# Substitutions in a minibinder against ubiquitin-like protein ATG12

Target, ATG12 from Cryptococcus neoformans var. neoformans serotype D: MATTTPPLDRLSPAQAQPAVVVRFKSIGSAPIMKNNVFKATAGHKFQAVIMFLRQQLGMKKEDSLFTYINAAFAPAPDDTVGSLYKSFGTEGHLIVNYSNTQAWG

Starting binder, the first template: SFSVARAAEKIIRLSVGNMKQNSKKEKREVEKLLKKIVKKYAADFAKAKTEDDVLLLLVLGVRAELGPKKADKLAFPLILPVQ

A model of the two together, with the target as the first chain:
């Protein structure tokens, strides 16, 4: 038998958790999204969150987008949504700030 | 009452809707893939009790069918509105 998908049960002892709620917050002049609350699985890479956000904002490949959590932590694309939620989540949400400009001096 | 079929149809529709900058061909390919996954892994989906379970199974199915590299590129449509 070829088992090509991990079943839900295979993940259940460590993965009995709901989807992670991600709230996007526009910083500075970055466009405001009409709906800014989404859900992703813990296994989503942050790369997927970035790609999703660029799609929702209608961004071209050359357009700059900066994402960070809290005041200054910039997630890597290979971070998982689950690990970011564990480290920075609050009250069931992971808050992702986004900006068109880098905010450090 | 929870229905796996209805949840899957909703998630697939929303996922295609997330592909705002993609061609019609690309959207149809993702739609076909997700529907194939629901059929191929029907036994796993039958165990789903919530919409979040179905979402997780679709993400896992994409990884199983495409491998991690291609799945990472196609995972963004499976980020869904909460409302």
């Amino acid at each position: 038998m070829a088992t090509t998908t991990p079943p839900l049960d295979r993940l259940s002892p460590a993965q009995a958790q709901p989807a992670v709620v991600v709230r996007f917050k526009s910083i500075g002049s970055a466009p405001i999204m009409k709906n800014n609350v989404f859900k992703a699985t813990a296994g989503h890479k942050f790369q997927a969150v970035i790609m999703f956000l660029r799609q929702q904002l209608g961004m071209k490949k050359e357009d700059s987008l900066f994402t960070y959590i809290n005041a200054a932590f910039a997630p890597a694309p290979d971070d998982t949504v689950g690990s970011l939620y564990k480290s920075f989540g609050t009250e069931g949400h992971l808050i992702v700030n986004y900006s068109n400009t880098q905010a450090w001096g | 009452s929870f229905s796996v079929a209805r949840a899957a149809e909703k998630i697939i529709r929303l996922s295609v809707g997330n592909m705002k900058q993609n061609s019609k061909k690309e959207k149809r390919e993702v739609e076909k893939l997700l529907k194939k996954i629901v059929k191929k892994y029907a036994a796993d989906f039958a165990k789903a009790k919530t919409e979040d379970d179905v979402l997780l199974l679709l993400v896992l199915g994409v990884r199983a069918e495409l491998g991690p590299k291609k799945a990472d590129k196609l995972a963004f449509p499976l980020i869904l509105p909460v409302q």

All structures and outcomes were computed predictions, and none was checked by experiment.

## Histidine in place of Lys47, tryptophan in place of Phe76

Relative to the template, these substitutions probably disfavored the predicted complex and were dropped. Trp76 lay against the same target residues as phenylalanine had (Ala48, Met51, Phe52 and Gln55), so the larger ring found no new partner. His47 only grazed target Arg10. Binder Lys20 and Gln21 lost their backbone hydrogen bonds to target Gln55, which may have outweighed gains elsewhere.

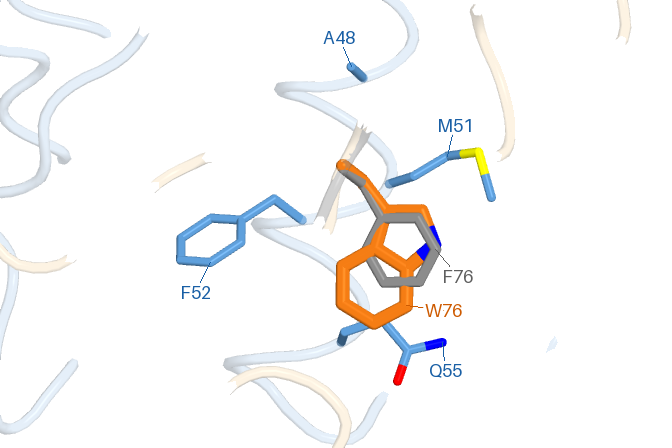
Tryptophan (orange) in place of Phe76 (gray), with target Ala48, Met51, Phe52 and Gln55 (blue). Dashes in these pictures mark polar contacts in a single prediction; the description keeps to bonds found in a majority of the models.

## Asparagine in place of Asp52, glutamate in place of Ala64

This design was predicted to bind less tightly than the template, which was retained. Asp52 had formed a salt bridge with target Lys39, whereas neutral asparagine offered only a hydrogen bond. Glu64 gained contact with target Pro6 and Pro7, but neither could pair with its charge.

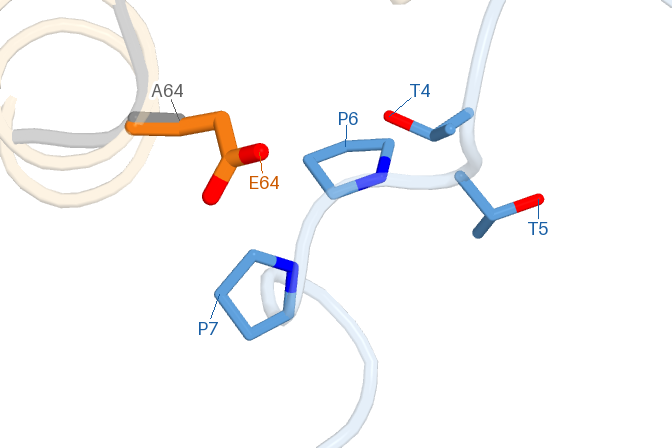
Glutamate in place of Ala64, with target Thr4, Thr5, Pro6 and Pro7.

## Tyrosine in place of Phe76

After this substitution, the modelled binder held the target more tightly and became the template. Tyrosine preserved the ring's contacts with target Ala48, Met51, Phe52 and Gln55 and added a hydrogen bond to Gln55. Its hydroxyl plausibly suited the polar edge of this hydrophobic patch.

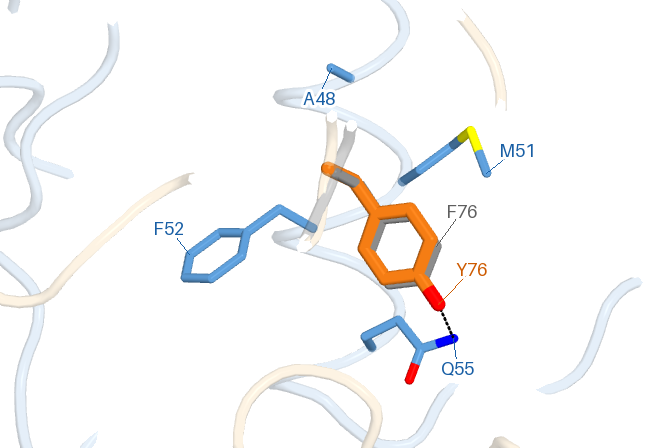
Tyrosine in place of Phe76, with target Ala48, Met51, Phe52 and Gln55.

## Asparagine in place of Asp44, glycine in place of Leu56, phenylalanine in place of Tyr76

Predicted binding improved over the template, and all three substitutions were carried forward. Asp44 had hydrogen-bonded to the target backbone at Leu8; asparagine, whose amide can both donate and accept, reached the backbone of Leu11 too. Gly56 gave up leucine's packing against target Thr41, while binder Lys47 and Asp53 settled against target Pro13. Phe76 lost the hydrogen bond to target Gln55, so the other changes presumably more than compensated, though neither was tested alone.

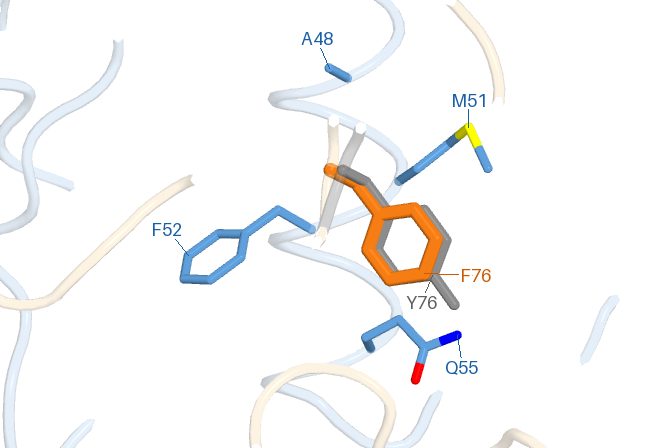
Phenylalanine in place of Tyr76, with target Ala48, Met51, Phe52 and Gln55.

## Asparagine in place of Asp52, glutamate in place of Ala64, on the new template

When this pair was made again, predicted binding went down and the design was discarded. This time Glu64 formed a salt bridge with target Arg10. However, Asn52 again only hydrogen-bonded to target Lys39, and binder Glu51 also lost its bridge to that lysine. The new charge pair apparently could not replace the old ones.

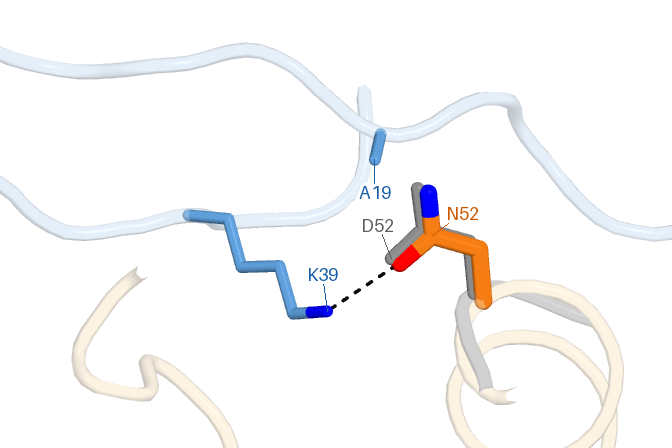
Asparagine in place of Asp52, with target Ala19 and Lys39.

## Leucine in place of Lys47, glutamine in place of Leu60, threonine in place of Ile79

Relative to the template, this set strongly disfavored the predicted complex and was dropped. Ile79 had nestled among target Phe38, Ala40, His44, Ala48, Val49 and Phe52; the smaller, polar threonine made only a hydrogen bond to the backbone of target Lys39. Gln60 left target Gln15 and Ala16 and bonded to the backbone of Arg10 and Leu11, while Leu47 stayed on target Pro13. Lost hydrophobic packing was the likely cost.

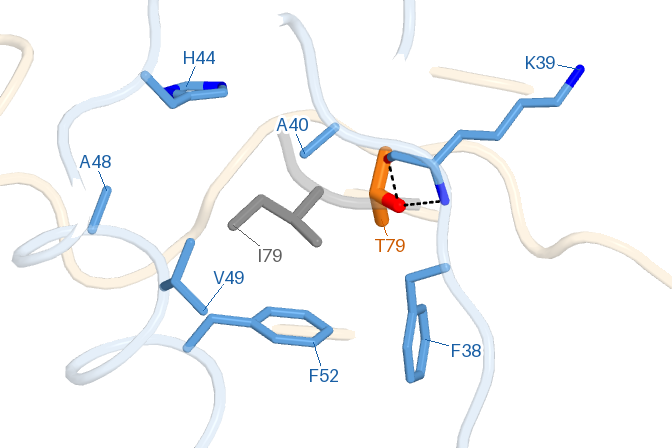
Threonine in place of Ile79, with target residues including Phe38, Lys39, Val49 and Phe52.

## Methionine in place of Leu57, threonine in place of Gly67, leucine in place of Lys73

The modelled complex was about as tight as that of the template, which stayed. Met57 covered target Leu11, Ser12 and Pro13 just as leucine had, consistent with a conservative hydrophobic exchange. Thr67 only brushed the target, and Leu73 made firmer contact with target Met51 without evident net benefit.

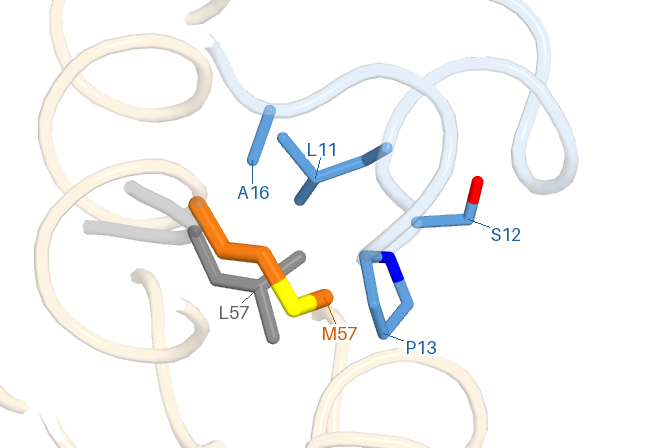
Methionine in place of Leu57, with target Leu11, Ser12, Pro13 and Ala16.

## Glutamate in place of Ala64, phenylalanine in place of Ile79

After these substitutions, the binder was expected to hold the target more loosely than the template did, and neither was kept. Glu64 paired with target Arg10, and Phe79 touched the same residues as isoleucine, so the direct contacts did not explain the decline. The bulkier ring may have shifted the binder, whose Ala75 lost a backbone hydrogen bond to target His44.

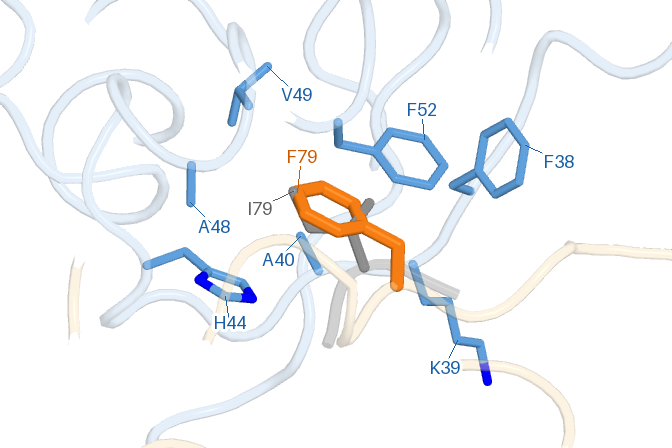
Phenylalanine in place of Ile79, with target residues including Phe38, His44, Val49 and Phe52.

## Methionine in place of Tyr41, histidine in place of Lys73, threonine in place of Phe76

Computed binding deteriorated versus the template, and the design was set aside. Thr76 kept none of phenylalanine's contacts, probably being too short to reach the target helix around Met51 and Phe52. Met41 retained target Leu8 but lost Leu11. A new hydrogen bond from His73 to target Gln47 apparently did not offset the missing aromatic packing.

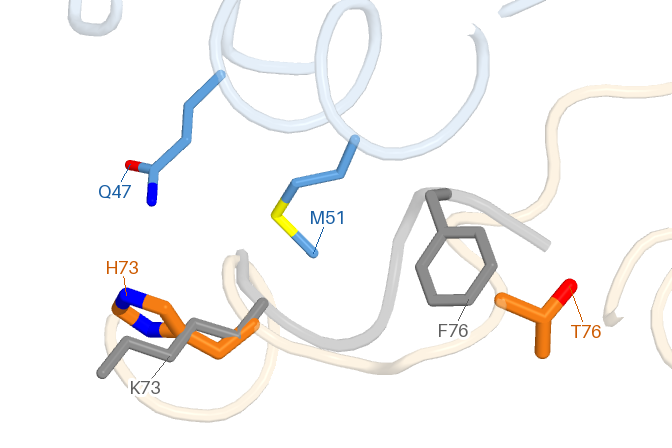
Threonine in place of Phe76 and histidine in place of Lys73, with target Gln47 and Met51 and the old binder overlaid on the new pose.

## Tyrosine in place of Asn18, glutamine in place of Ile79, tyrosine in place of Leu80

With these substitutions, predicted binding fell sharply, and the template was retained. The binder could not be placed reliably, so no new contacts could be read. Previously, Asn18 had rested on target Phe52 and Leu80 had paired backbones with target Lys39. Another polar replacement for Ile79 was a plausible cause, but it could not be separated from the two tyrosines.

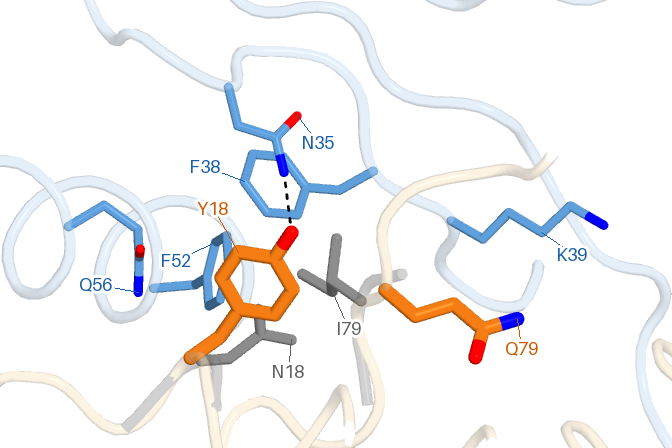
Glutamine in place of Ile79 and tyrosine in place of Asn18, with target Asn35, Phe38, Lys39, Phe52 and Gln56 and the old binder overlaid on the new pose.

## Leucine in place of Gln21, glutamine in place of Asn44, alanine in place of Lys73

Relative to the template, this set seemed to leave predicted complex formation unaffected and was not adopted. Leu21 lost the side-chain hydrogen bond to the backbone of target Met59 but kept target Gln55 and Gly58. Gln44 still bonded to the target backbone at Leu8, though no longer at Leu11. Position 73 remained marginal.

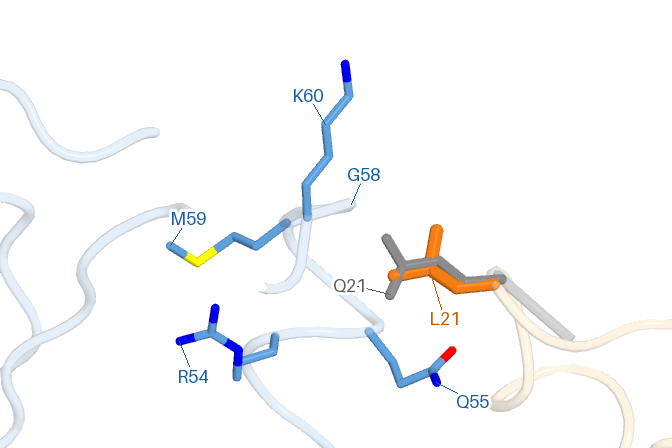
Leucine in place of Gln21, with target Arg54, Gln55, Gly58, Met59 and Lys60.

## Lysine in place of Arg28, leucine in place of Pro77, phenylalanine in place of Leu78

This design was predicted to bind more tightly than the template and replaced it. Leu78 had only skimmed target His44, whereas Phe78 packed against it, as did binder Val59 and Ala75. Positions 28 and 77 had no lasting target contact before or after. Ring-to-ring packing may have helped, as might removing a proline from the binder's fourth helix.

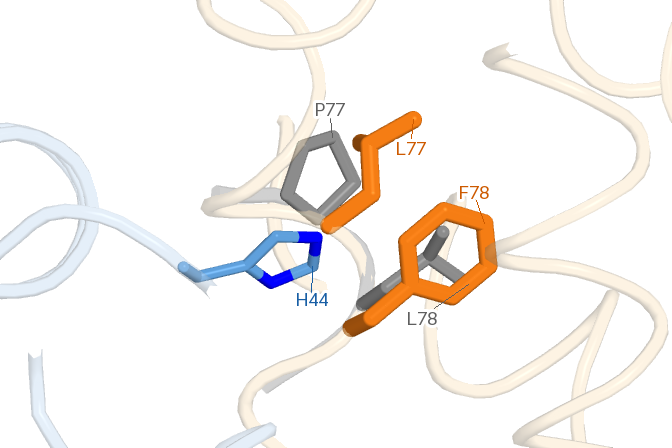
Phenylalanine in place of Leu78 and leucine in place of Pro77, with target His44.

## Glutamine in place of Asp53, glutamate in place of Ala64

After this pair, the modelled binder held on slightly more tightly and became the template. Gln53 stayed against target Pro13. Where alanine had made no stable contact, Glu64 lay along target Leu8 and Leu11 and formed a salt bridge with Arg10. Earlier designs with Glu64 had also altered Asp52 or Ile79, suggesting that those companions, or the older templates, accounted for their losses.

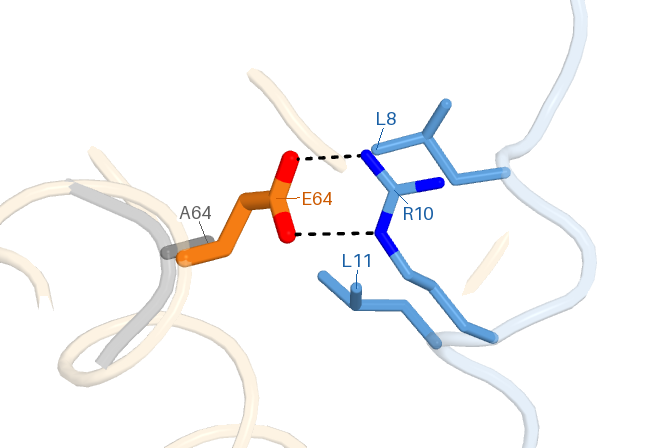
Glutamate in place of Ala64, with target Leu8, Arg10 and Leu11.

## Leucine in place of Lys20, threonine in place of Asn22, glutamine in place of Phe78

Predicted binding weakened versus the template, and the substitutions were dropped. Binder positions 20, 21 and 22 all lost hydrogen bonds to target Gln55, suggesting that the loop had loosened. Gln78 also gave up the packing against target His44, so either region could have been responsible.

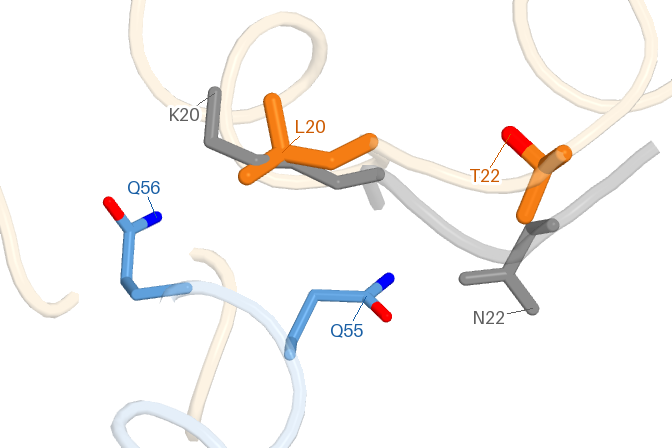
Leucine in place of Lys20 and threonine in place of Asn22, with target Gln55 and Gln56.

## Threonine in place of Gln21, phenylalanine in place of Asn44, leucine in place of Ile79

When these substitutions were made, computed binding went down and the template stood. Thr21 lacked glutamine's hydrogen bonds to the target backbone at Arg54 and Met59. Phe44 touched target Leu8 and Leu11, but its ring could not hydrogen-bond to their backbone. Leu79, branched differently from isoleucine, lost target Phe38. Any of these could have contributed.

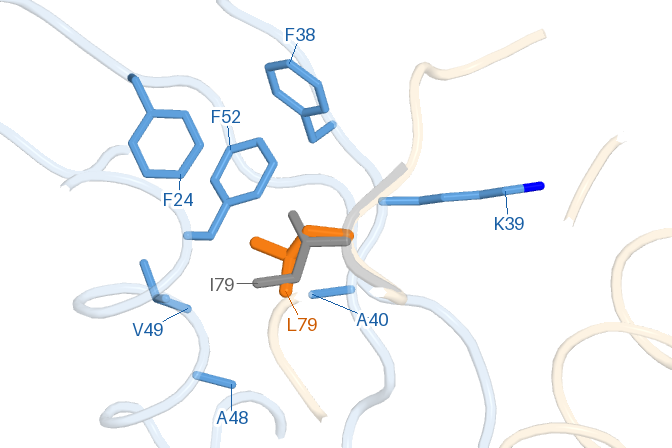
Leucine in place of Ile79, with target residues including Phe38, Ala40, Val49 and Phe52.

## The best design and what the predictions favored

The best design was the template reached with glutamine in place of Asp53 and glutamate in place of Ala64. It also carried Lys28, Asn44, Gly56, Leu77 and Phe78, and was predicted to bind far better than the starting binder, with a confidently modelled interface.

Final binder: SFSVARAAEKIIRLSVGNMKQNSKKEKKEVEKLLKKIVKKYAANFAKAKTEDQVLGLLVLGVREELGPKKADKLAFLFILPVQ

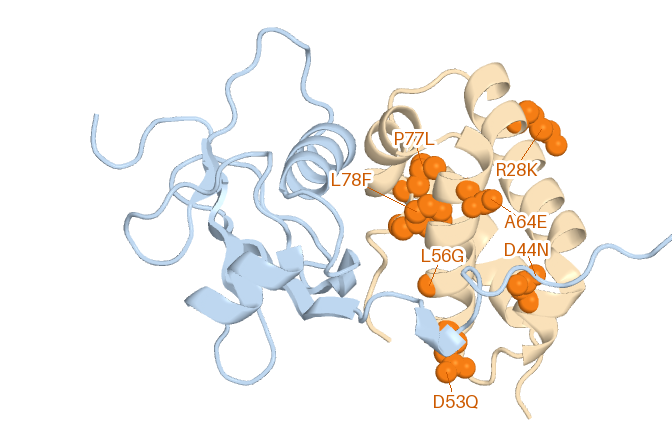
The final complex, with the target pale blue, the binder pale orange and side chains that differ from the start as orange spheres.

The predictions favored a hydrophobic center, with binder Ile79 against target Phe38, Val49 and Phe52 and an aromatic ring at binder position 76. Tyrosine beat phenylalanine there in the only single substitution, although the best design carried phenylalanine. Binder Leu60 against target Leu11, and Phe78 against target His44, appeared to extend the packing.

Around that center, the favored designs had an amide at binder position 44 for the target backbone, acidic residues at 52 and perhaps 64 for target Lys39 and Arg10, and a loop at 20 to 22 hydrogen-bonded to target Gln55.

The predictions argued most strongly against polar residues at binder position 79. They also disfavored leucine or phenylalanine there, threonine and probably tryptophan at 76, and neutralizing Asp52, although each of these warnings was inferred from substitutions made in combination.